# Binder contacts on the sheet and loops of the nucleoside diphosphate kinase regulator

The surface considered here belongs to the nucleoside diphosphate kinase regulator, shown below as a sequence that may be one domain of the protein. It combines greasy strand and helix residues with loops rich in charge. The binder is a minibinder of 77 residues folded into four helices. Every pose and every statement about binding in this chapter is inferred from computed structures; nothing has been measured.

Target sequence: MQEKTRARRKPNIRIGASDHSKLIAFANAMAERNPDVSEELLLELDRARVVADGSIPDDVARMGSAVTFKPDTGEAKTVTLVFPGDADIAQGKISILTPIGTALIGLSPGQSISWTARDGRTHELEVLDVRKPGAPAPAETSALAAASDRA

Starting binder sequence: NDEDFERLLRQFERSLRRLGISLSPDRTRRLFVRFLREVARAFGVDARSVSADDYAWLLDLLTDDEMDRMIRRAIRQ

Backbone model:
């Protein structure tokens, strides 16, 4: 019997103090409207190792980072990790609350992680590049923007 | 491949059950196709060019709320 399921959790993530505080505030604000999402986020934040903001290296994915990763199937993709209220799928801004968003935070180039996808399968990705918040990536390097060259 | 799309369909069926939606198998498949088009549109990609593996990880870039909104849009088309 292998249902206890989701053993996809990575080790405790390292998160900057300001991001930790903002995500706690966001989770609490969502508690009545979406209690399952709030609880899941708070559990991840409770496990997190909180560090000073300046102690996170530029190439470690954090809130606002542009992360290029390669899934075990398919082409490399670039996404920007954002707080849930700032998500914009068309611009590649994905919420930390998504399965991939949660998997990416705290990783650096050359690291790989596996997670249990929504389809129940274990998937794997490798981080290829991380750009710190505020360092814009050229639009043509975005995996979502790259898909437009087929139209 | 077909096996990969069937996995996505089963995941989709679970999402419909969570939302309290019950449909015949044929209607479920038609809704599934429209849902995948909504996902592709949201990411700005051509649905005809997206593989099942691509859809699997695109769905992992959505929250449950975003997915539910796209399901509702597919229903209303």
């Amino acid at each position: 019997m292998q249902e206890k399921t989701r053993a996809r959790r990575k080790p405790n993530i390292r998160i900057g103090a300001s991001d930790h505080s903002k995500l706690i505030a966001f989770a609490n604000a969502m508690a009545e409207r979406n209690p399952d999402v709030s609880e899941e986020l708070l559990l991840e934040l409770d496990r997190a190792r909180v560090v000073a903001d300046g102690s996170i290296p530029d190439d470690v994915a954090r809130m606002g980072s542009a992360v290029t990763f390669k899934p075990d199937t398919g082409e490399a993709k670039t996404v920007t990790l954002v707080f849930p209220g700032d998500a914009d799928i068309a611009q590649g801004k994905i919420s930390i609350l998504t399965p991939i968003g949660t998997a990416l935070i705290g990783l650096s180039p050359g690291q790989s992680i596996s997670w249990t996808a929504r389809d129940g399968r274990t998937h794997e990705l490798e981080v290829l590049d991380v750009r710190k918040p505020g360092a814009p990536a050229p639009a043509e390097t975005s995996a979502l923007a790259a898909a437009s060259d087929r139209a | 491949n077909d096996e990969d799309f069937e996995r996505l369909l089963r995941q989709f069926e679970r999402s419909l059950r969570r939302l309290g939606i019950s449909l015949s198998p044929d209607r479920t498949r038609r809704l599934f196709v429209r849902f995948l088009r909504e996902v592709a549109r949201a990411f700005g990609v051509d649905a005809r060019s997206v593989s099942a593996d691509d859809y699997a990880w695109l769905l992992d870039l959505l929250t449950d709320d975003e997915m539910d909104r796209m399901i509702r849009r597919a229903i209303r088309q």

On the target, F69, P71, I94 and W115 lie in strands, while I89 and I100 lie in helices; together they supply much of the hydrophobic surface. Around them stand the charged residues R33, K77, R118, D119 and R121. Each step below replaces one or two binder residues in the best design so far, called the running best, and compares the result with it.

## The loop after helix 3 and its neighbours

Step 1 makes the replacement L62R in the loop between helices 3 and 4 of the binder. If L62R is introduced into the binder, binding to the target is predicted to weaken. Neither the starting design nor the variant is placed reliably on the target, so no contact can account for the result. The replacement exchanges a greasy side chain for a charged one, which may be unwelcome here. The starting design remains the running best.

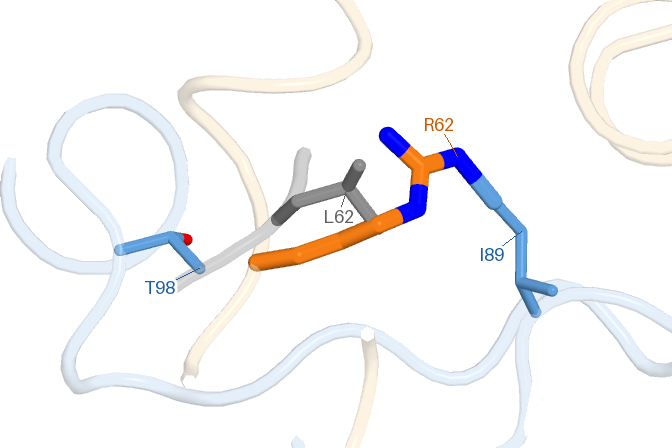
Close-up of L62R with target residues I89 and T98; the old side chain is gray, the new one orange and the target's residues blue. Dashes in these pictures mark polar contacts in a single prediction; a bond that most other predictions lack is treated as absent in the text.

Step 2 moves one residue along the same loop, with T63G. Introducing T63G into the binder lowers its predicted affinity for the target. Again the model gives no dependable pose before or after. Glycine removes the whole side chain, and with it both a methyl and a hydroxyl group, but which loss matters cannot be read from the structures. The starting design is kept.

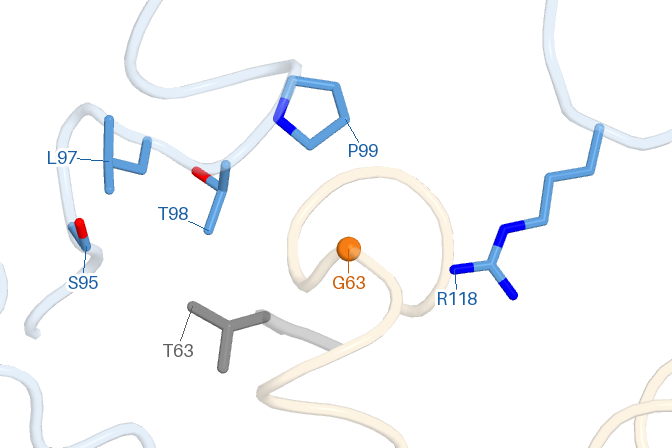
Close-up of T63G with target residues S95, L97, T98, P99 and R118.

Step 3 turns to helix 3 of the binder, with W57R. For this replacement the predicted outcome is a loss of affinity. A large aromatic side chain gives way to a positively charged one, yet neither version has a trustworthy position on the target, and the cause stays open. The starting design is still carried forward.

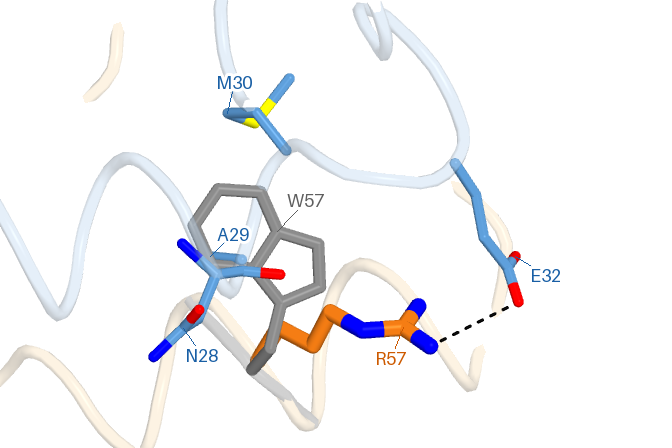
Close-up of W57R, the old binder laid onto the new pose, with target residues N28, A29, M30 and E32.

Step 4 combines L62P in the loop with E66D in helix 4. According to the structural model, the pair decreases binding to the target. Proline is more rigid than leucine, and aspartate is shorter than glutamate with the same charge, but the poses are too uncertain to show either effect. Since the two replacements arrive together, neither can be singled out. The starting design remains in place.

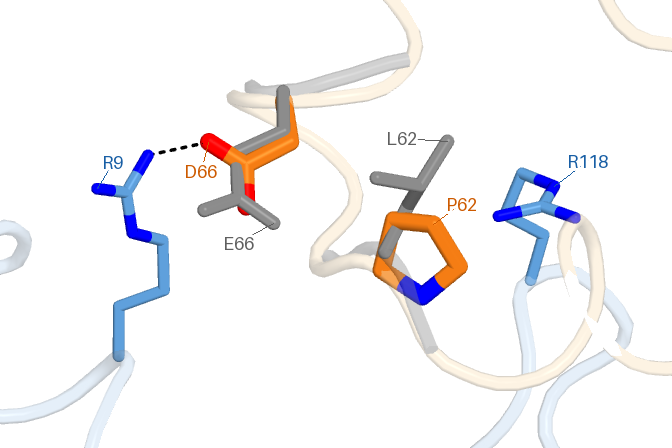
Close-up of L62P and E66D, the old binder laid onto the new pose, with target residues R9 and R118.

## Helix 3 against the strands

Step 5 makes the replacement D54E in helix 3. The predicted grip of the D54E variant on the target tightens by a large margin. The contacts do not explain this: D54 has no reliable placement to compare with, and E54 makes no lasting contact with the target. The negative charge is unchanged and the side chain is merely longer. D54E becomes the new running best, and from here the binder's contacts can be read.

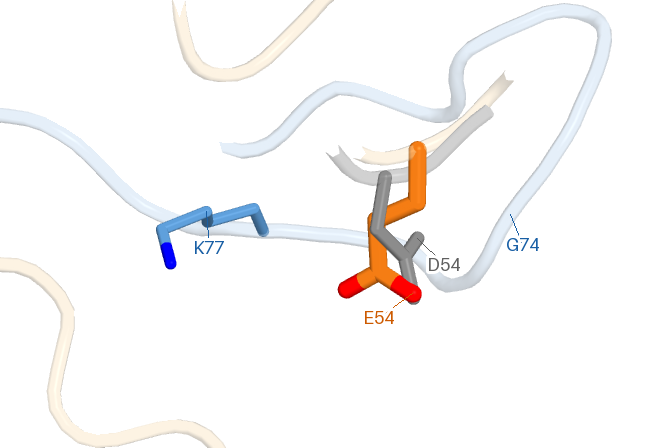
Close-up of D54E with target residues G74 and K77.

Step 6 places L61R at the end of helix 3. According to the prediction, the L61R variant binds the target far worse than the running best. In the running best, L61 rests against I94 and I100 of the target, two purely hydrophobic side chains. With arginine, the model no longer finds a dependable pose. A likely reason is that a charge is poorly suited to this greasy environment. The D54E design is retained.

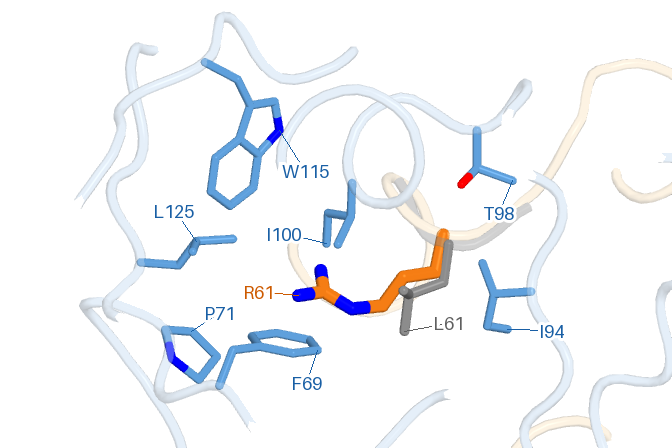
Close-up of L61R, the variant laid onto the earlier design's pose, with target residues F69, P71, I94, T98, I100, W115 and L125.

Step 7 pairs A56T with D60Q, both in helix 3. If the two are introduced into the binder, binding to the target is predicted to weaken. Position 56 touches the target's D119 and H123 only lightly, before and after. At position 60, both residues lie against P99, I100 and A117 and keep a backbone-to-backbone hydrogen bond with I100. However, D60 also forms a salt bridge with R118 and hydrogen bonds to W115 and to the backbone of R118, all of which Q60 lacks. The binder's D53 loses its salt bridge with R121 as well. The lost negative charge at position 60 probably contributes, although the pair does not isolate it. The D54E design stays.

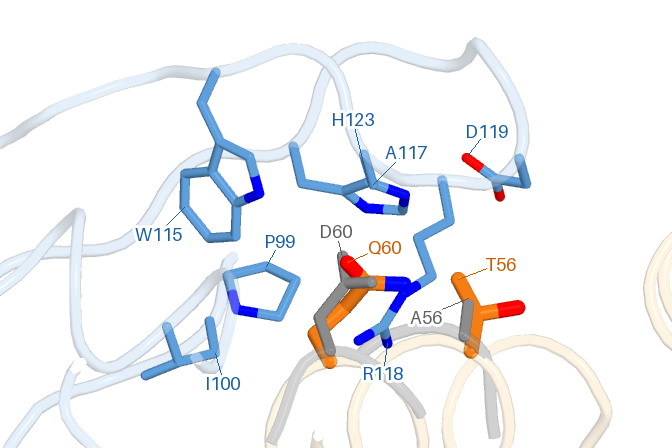
Close-up of D60Q and A56T with target residues P99, I100, W115, A117, R118, D119 and H123.

## Helices 2 and 3 across the hydrophobic surface

Step 8 makes the replacement F43V at the end of helix 2. Introducing F43V into the binder lowers its predicted affinity for the target. Both side chains rest on I89 of the target, and the binder's L61 even gains contact with that residue. The list of contacts therefore hides the loss; valine's smaller size, which offers less surface to I89, is a plausible reason. The running best does not change.

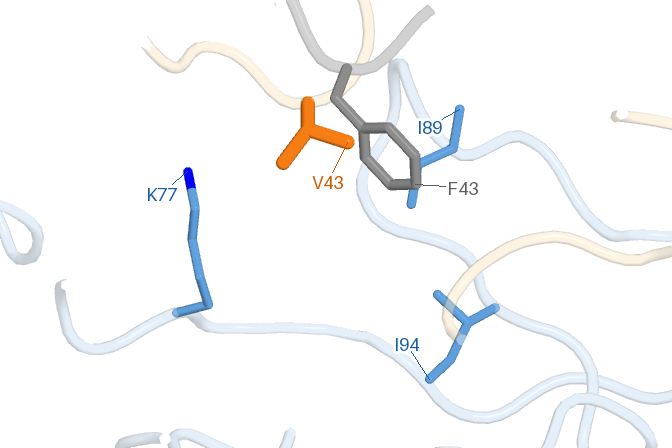
Close-up of F43V with target residues K77, I89 and I94.

Step 9 makes the replacement L59F in helix 3. The predicted outcome for L59F is a loss of affinity. The recorded contact at this position is a hydrogen bond from the binder's backbone to R118, and it survives the change. Elsewhere, E54 gains a salt bridge with K77 of the target, which would ordinarily seem helpful. The contacts thus leave the result unexplained, and L59 is kept.

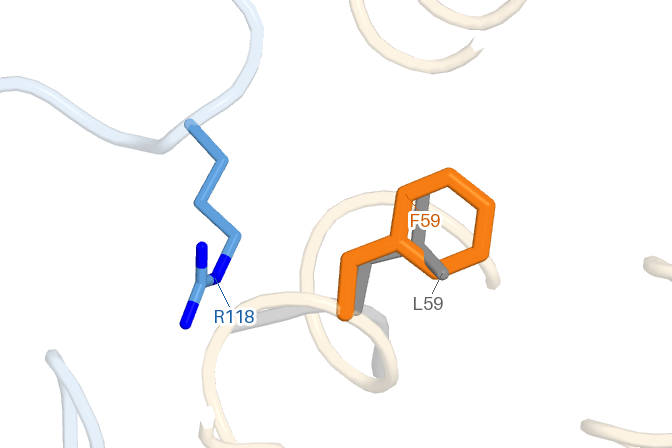
Close-up of L59F with target residue R118.

Step 10 joins F43E in helix 2 to W57G in helix 3. According to the structural model, this pair greatly decreases binding to the target. Before the change, F43 sits on I89, while W57 covers F69, P71, K77 and I100 and its side chain forms a hydrogen bond to the backbone of T73. Afterwards no pose can be relied on. Two bulky aromatic side chains disappear at once, which probably costs much hydrophobic contact, but their shares cannot be separated. The D54E design is carried on.

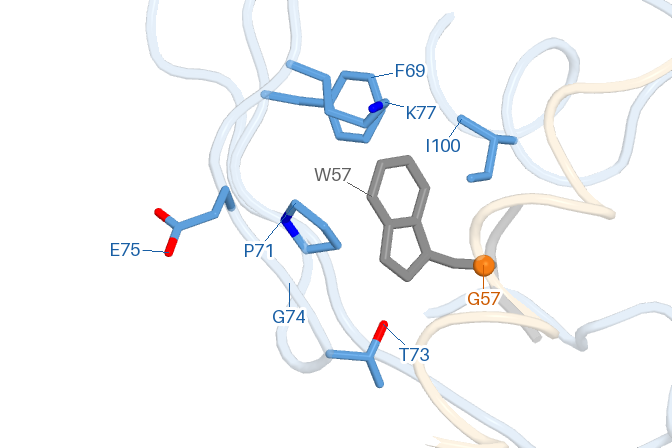
Close-up of W57G with target residues F69, P71, T73, G74, E75, K77 and I100.

## Helix 4 beside R33 and I89

Step 11 makes the replacement D65Y near the start of helix 4. The predicted grip of the D65Y variant on the target loosens. D65 holds R33 of the target through a salt bridge; Y65 has no charge with which to do so and lies against V37 instead. Losing that pairing of opposite charges is the probable reason, and D65 is retained.

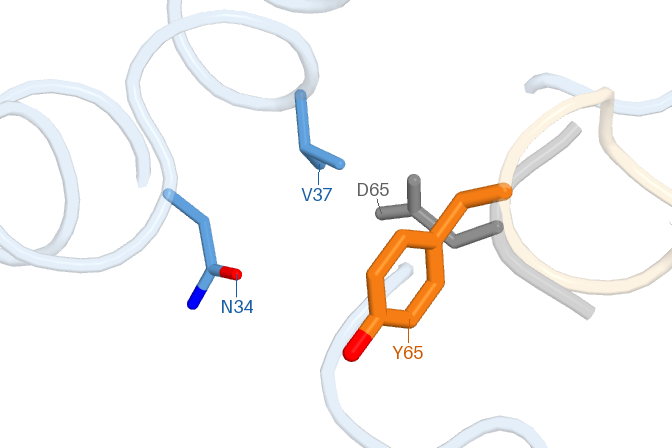
Close-up of D65Y, the old binder laid onto the new pose, with target residues N34 and V37.

Step 12 makes the replacement E66Q, one residue further along. According to the prediction, the E66Q variant binds the target far worse than the running best. E66 has only light contact with A87 and I89 of the target, and the glutamine variant has no dependable pose. Glutamine is nearly the same size but uncharged, so the negative charge may matter; still, such slight contacts do not explain so large a drop. The running best is unaltered.

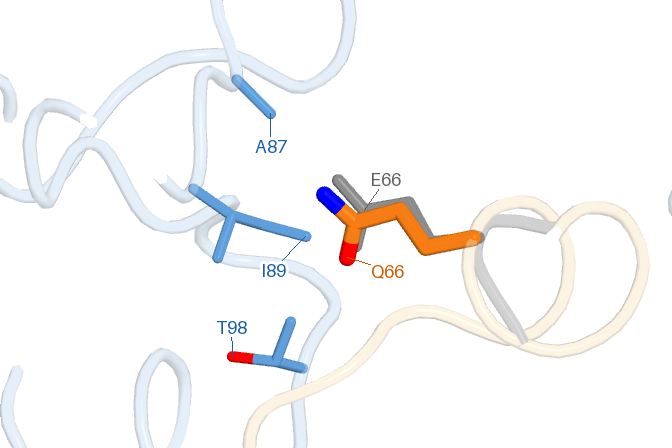
Close-up of E66Q, the variant laid onto the earlier design's pose, with target residues A87, I89 and T98.

## The first turns of helix 3

Step 13 makes the replacement D53G. If D53G is introduced into the binder, binding to the target is predicted to stay about the same. This is unexpected from the contacts alone: D53 touches T73 and forms a salt bridge with R121 of the target, whereas G53 has no lasting contact. The salt bridge seems to add little in this setting. The D54E design, with D53 intact, is carried forward.

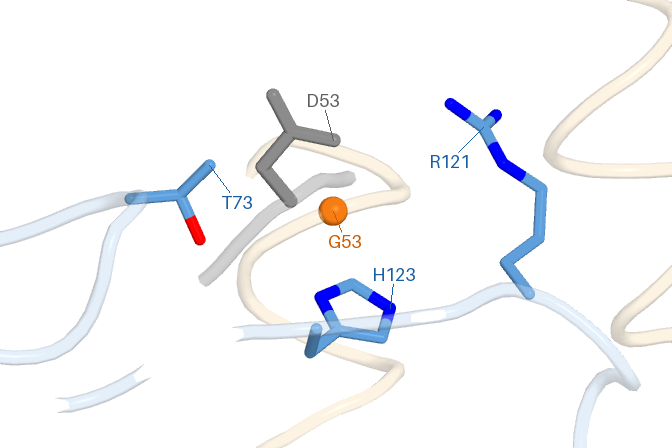
Close-up of D53G with target residues T73, R121 and H123.

Step 14 combines D53Q with M70L, the latter in helix 4. Introducing the pair into the binder lowers its predicted affinity for the target. Q53 still rests on T73 but gives up the salt bridge with R121, and position 70 loses a slight contact with I89. Because D53G sheds the same salt bridge at no clear predicted cost, that loss alone is a weak explanation. The cause remains unresolved between the two replacements, and neither is kept.

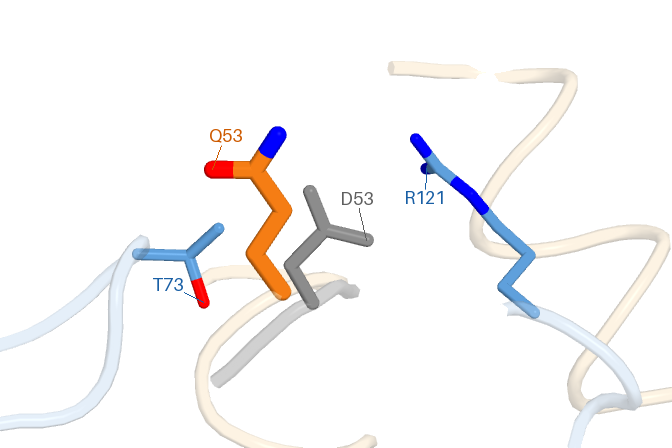
Close-up of D53Q with target residues T73 and R121.

Step 15 returns to position 57 with W57I. The predicted outcome is a large gain of affinity. The tryptophan's contacts with F69 and I100, and its hydrogen bond to the backbone of T73, are gone. I57 instead lies against P71, K77 and W115, and E54 now forms a salt bridge with K77. That salt bridge also accompanies the weaker L59F variant, so it cannot be the whole account. A compact, greasy side chain may simply suit this spot better than a bulky one. W57I joins D54E in the new running best.

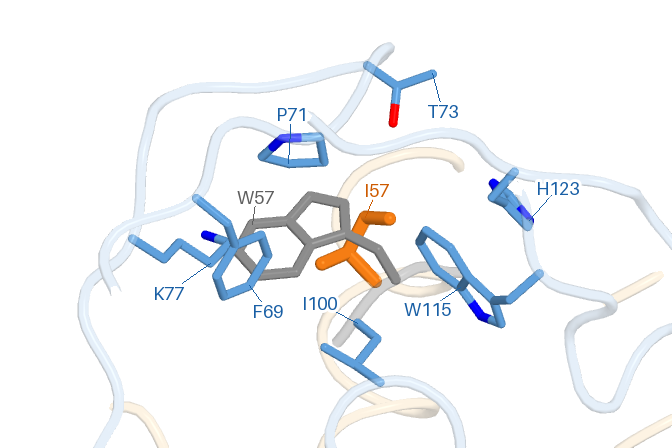
Close-up of W57I with target residues F69, P71, T73, K77, I100, W115 and H123.

## Helix 1, helix 3 and the charged loop

Step 16 pairs Q11V in helix 1 with A56S in helix 3. According to the structural model, the pair increases binding to the target. Q11 rests on R118, and V11 reaches both R118 and D119. A56 only grazes H123, while S56 forms hydrogen bonds with D119 and H123 and lies against the latter. In addition, D4 now meets R121, I57 gains contact with T73, and the binder's R7 is no longer close to the like-charged R121. Serine's polar hydroxyl probably helps beside D119 and H123, but the pair leaves the credit undivided. Both replacements are carried forward.

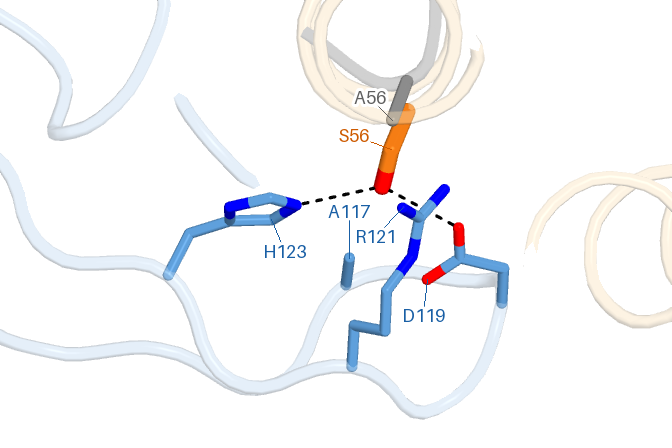
Close-up of A56S with target residues A117, D119, R121 and H123.

Step 17 revisits the loop with T63S. The predicted grip of the T63S variant on the target neither tightens nor loosens appreciably. T63 has light contact with S95, L97, T98 and R118; S63 keeps all but S95. R7 again comes near R121, with no clear predicted penalty. Serine retains the hydroxyl and loses only a methyl group, a small change that fits the result. T63 stays in the running best.

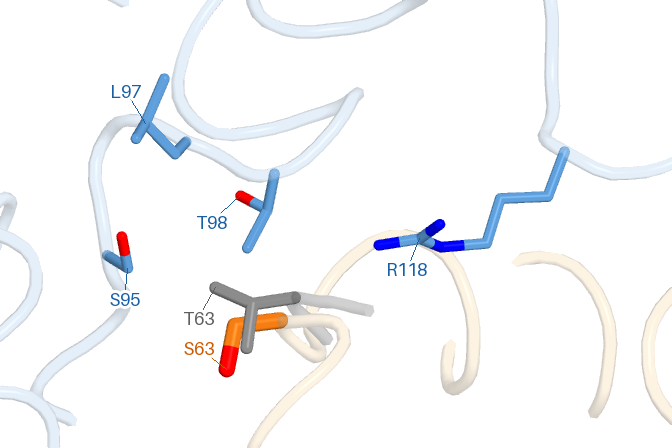
Close-up of T63S with target residues S95, L97, T98 and R118.

Step 18 combines S56A in helix 3 with M67W in helix 4. According to the prediction, this variant binds the target worse than the running best. A56 has only faint contact with D119 and H123 and lacks the hydrogen bonds of S56. Position 67 rests on R118 with either residue. D4 also loses R121, I57 loses T73, and R7 returns to the neighbourhood of R121. The missing hydrogen bonds are a plausible reason, though M67W may share in the effect. S56 and M67 are kept.

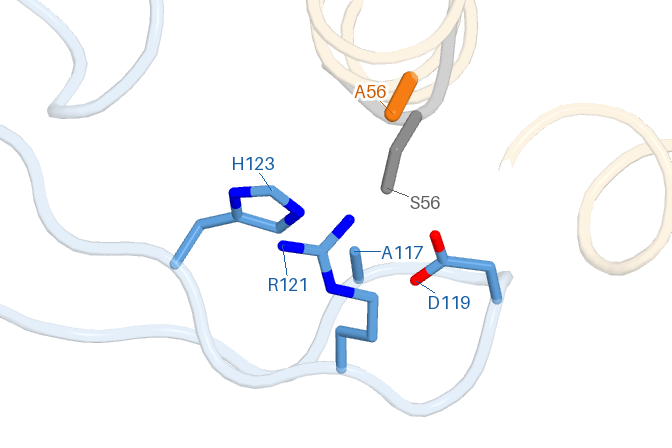
Close-up of S56A with target residues A117, D119, R121 and H123.

## The assembled interface

The best design overall is the one from step 16, which carries D54E, W57I, Q11V and A56S. It is predicted to bind far better than the starting design, and its modelled interface is confident.

Final binder sequence: NDEDFERLLRVFERSLRRLGISLSPDRTRRLFVRFLREVARAFGVDARSVSADEYSILLDLLTDDEMDRMIRRAIRQ

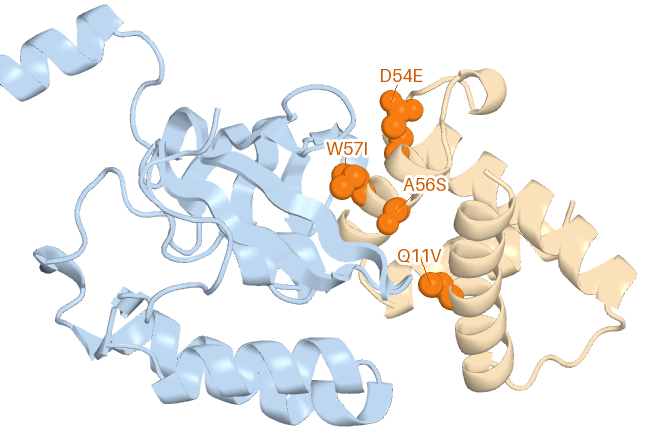
The whole final complex, with the target pale blue, the binder pale orange and the side chains that differ from the start as orange spheres.

## What this target wants from a binder

The predictions favor a greasy core framed by well-placed acids. At binder position 61, leucine suits I94 and I100, and arginine is strongly disfavored. Position 43 favors a large aromatic side chain over I89, since valine is predicted to be weaker. Position 57 favors compact, greasy isoleucine over tryptophan beside P71 and W115; arginine also fares poorly, and glycine does so only in a pair. Leucine is the better choice at positions 59 and 62, although the contacts do not show why.

Among the polar positions, aspartate at 65 answers R33, and aspartate at 60 answers R118, with the caution that D60Q was tried only alongside A56T. Glutamate is favored at 54 and 66 for reasons the contacts leave unclear. Serine at 56 is promising beside D119 and H123, as is valine at 11 beside R118 and D119, but both rest on paired replacements. Position 53 appears tolerant, and position 63 accepts threonine or serine, while glycine there was weaker in the starting design.

What the predictions advise against is a charge within the greasy surface, the loss of an acid that faces a target arginine at 60 or 65, and the trimming of F43. They also caution against judging by contacts alone, because several of these predicted changes have no visible cause at the interface.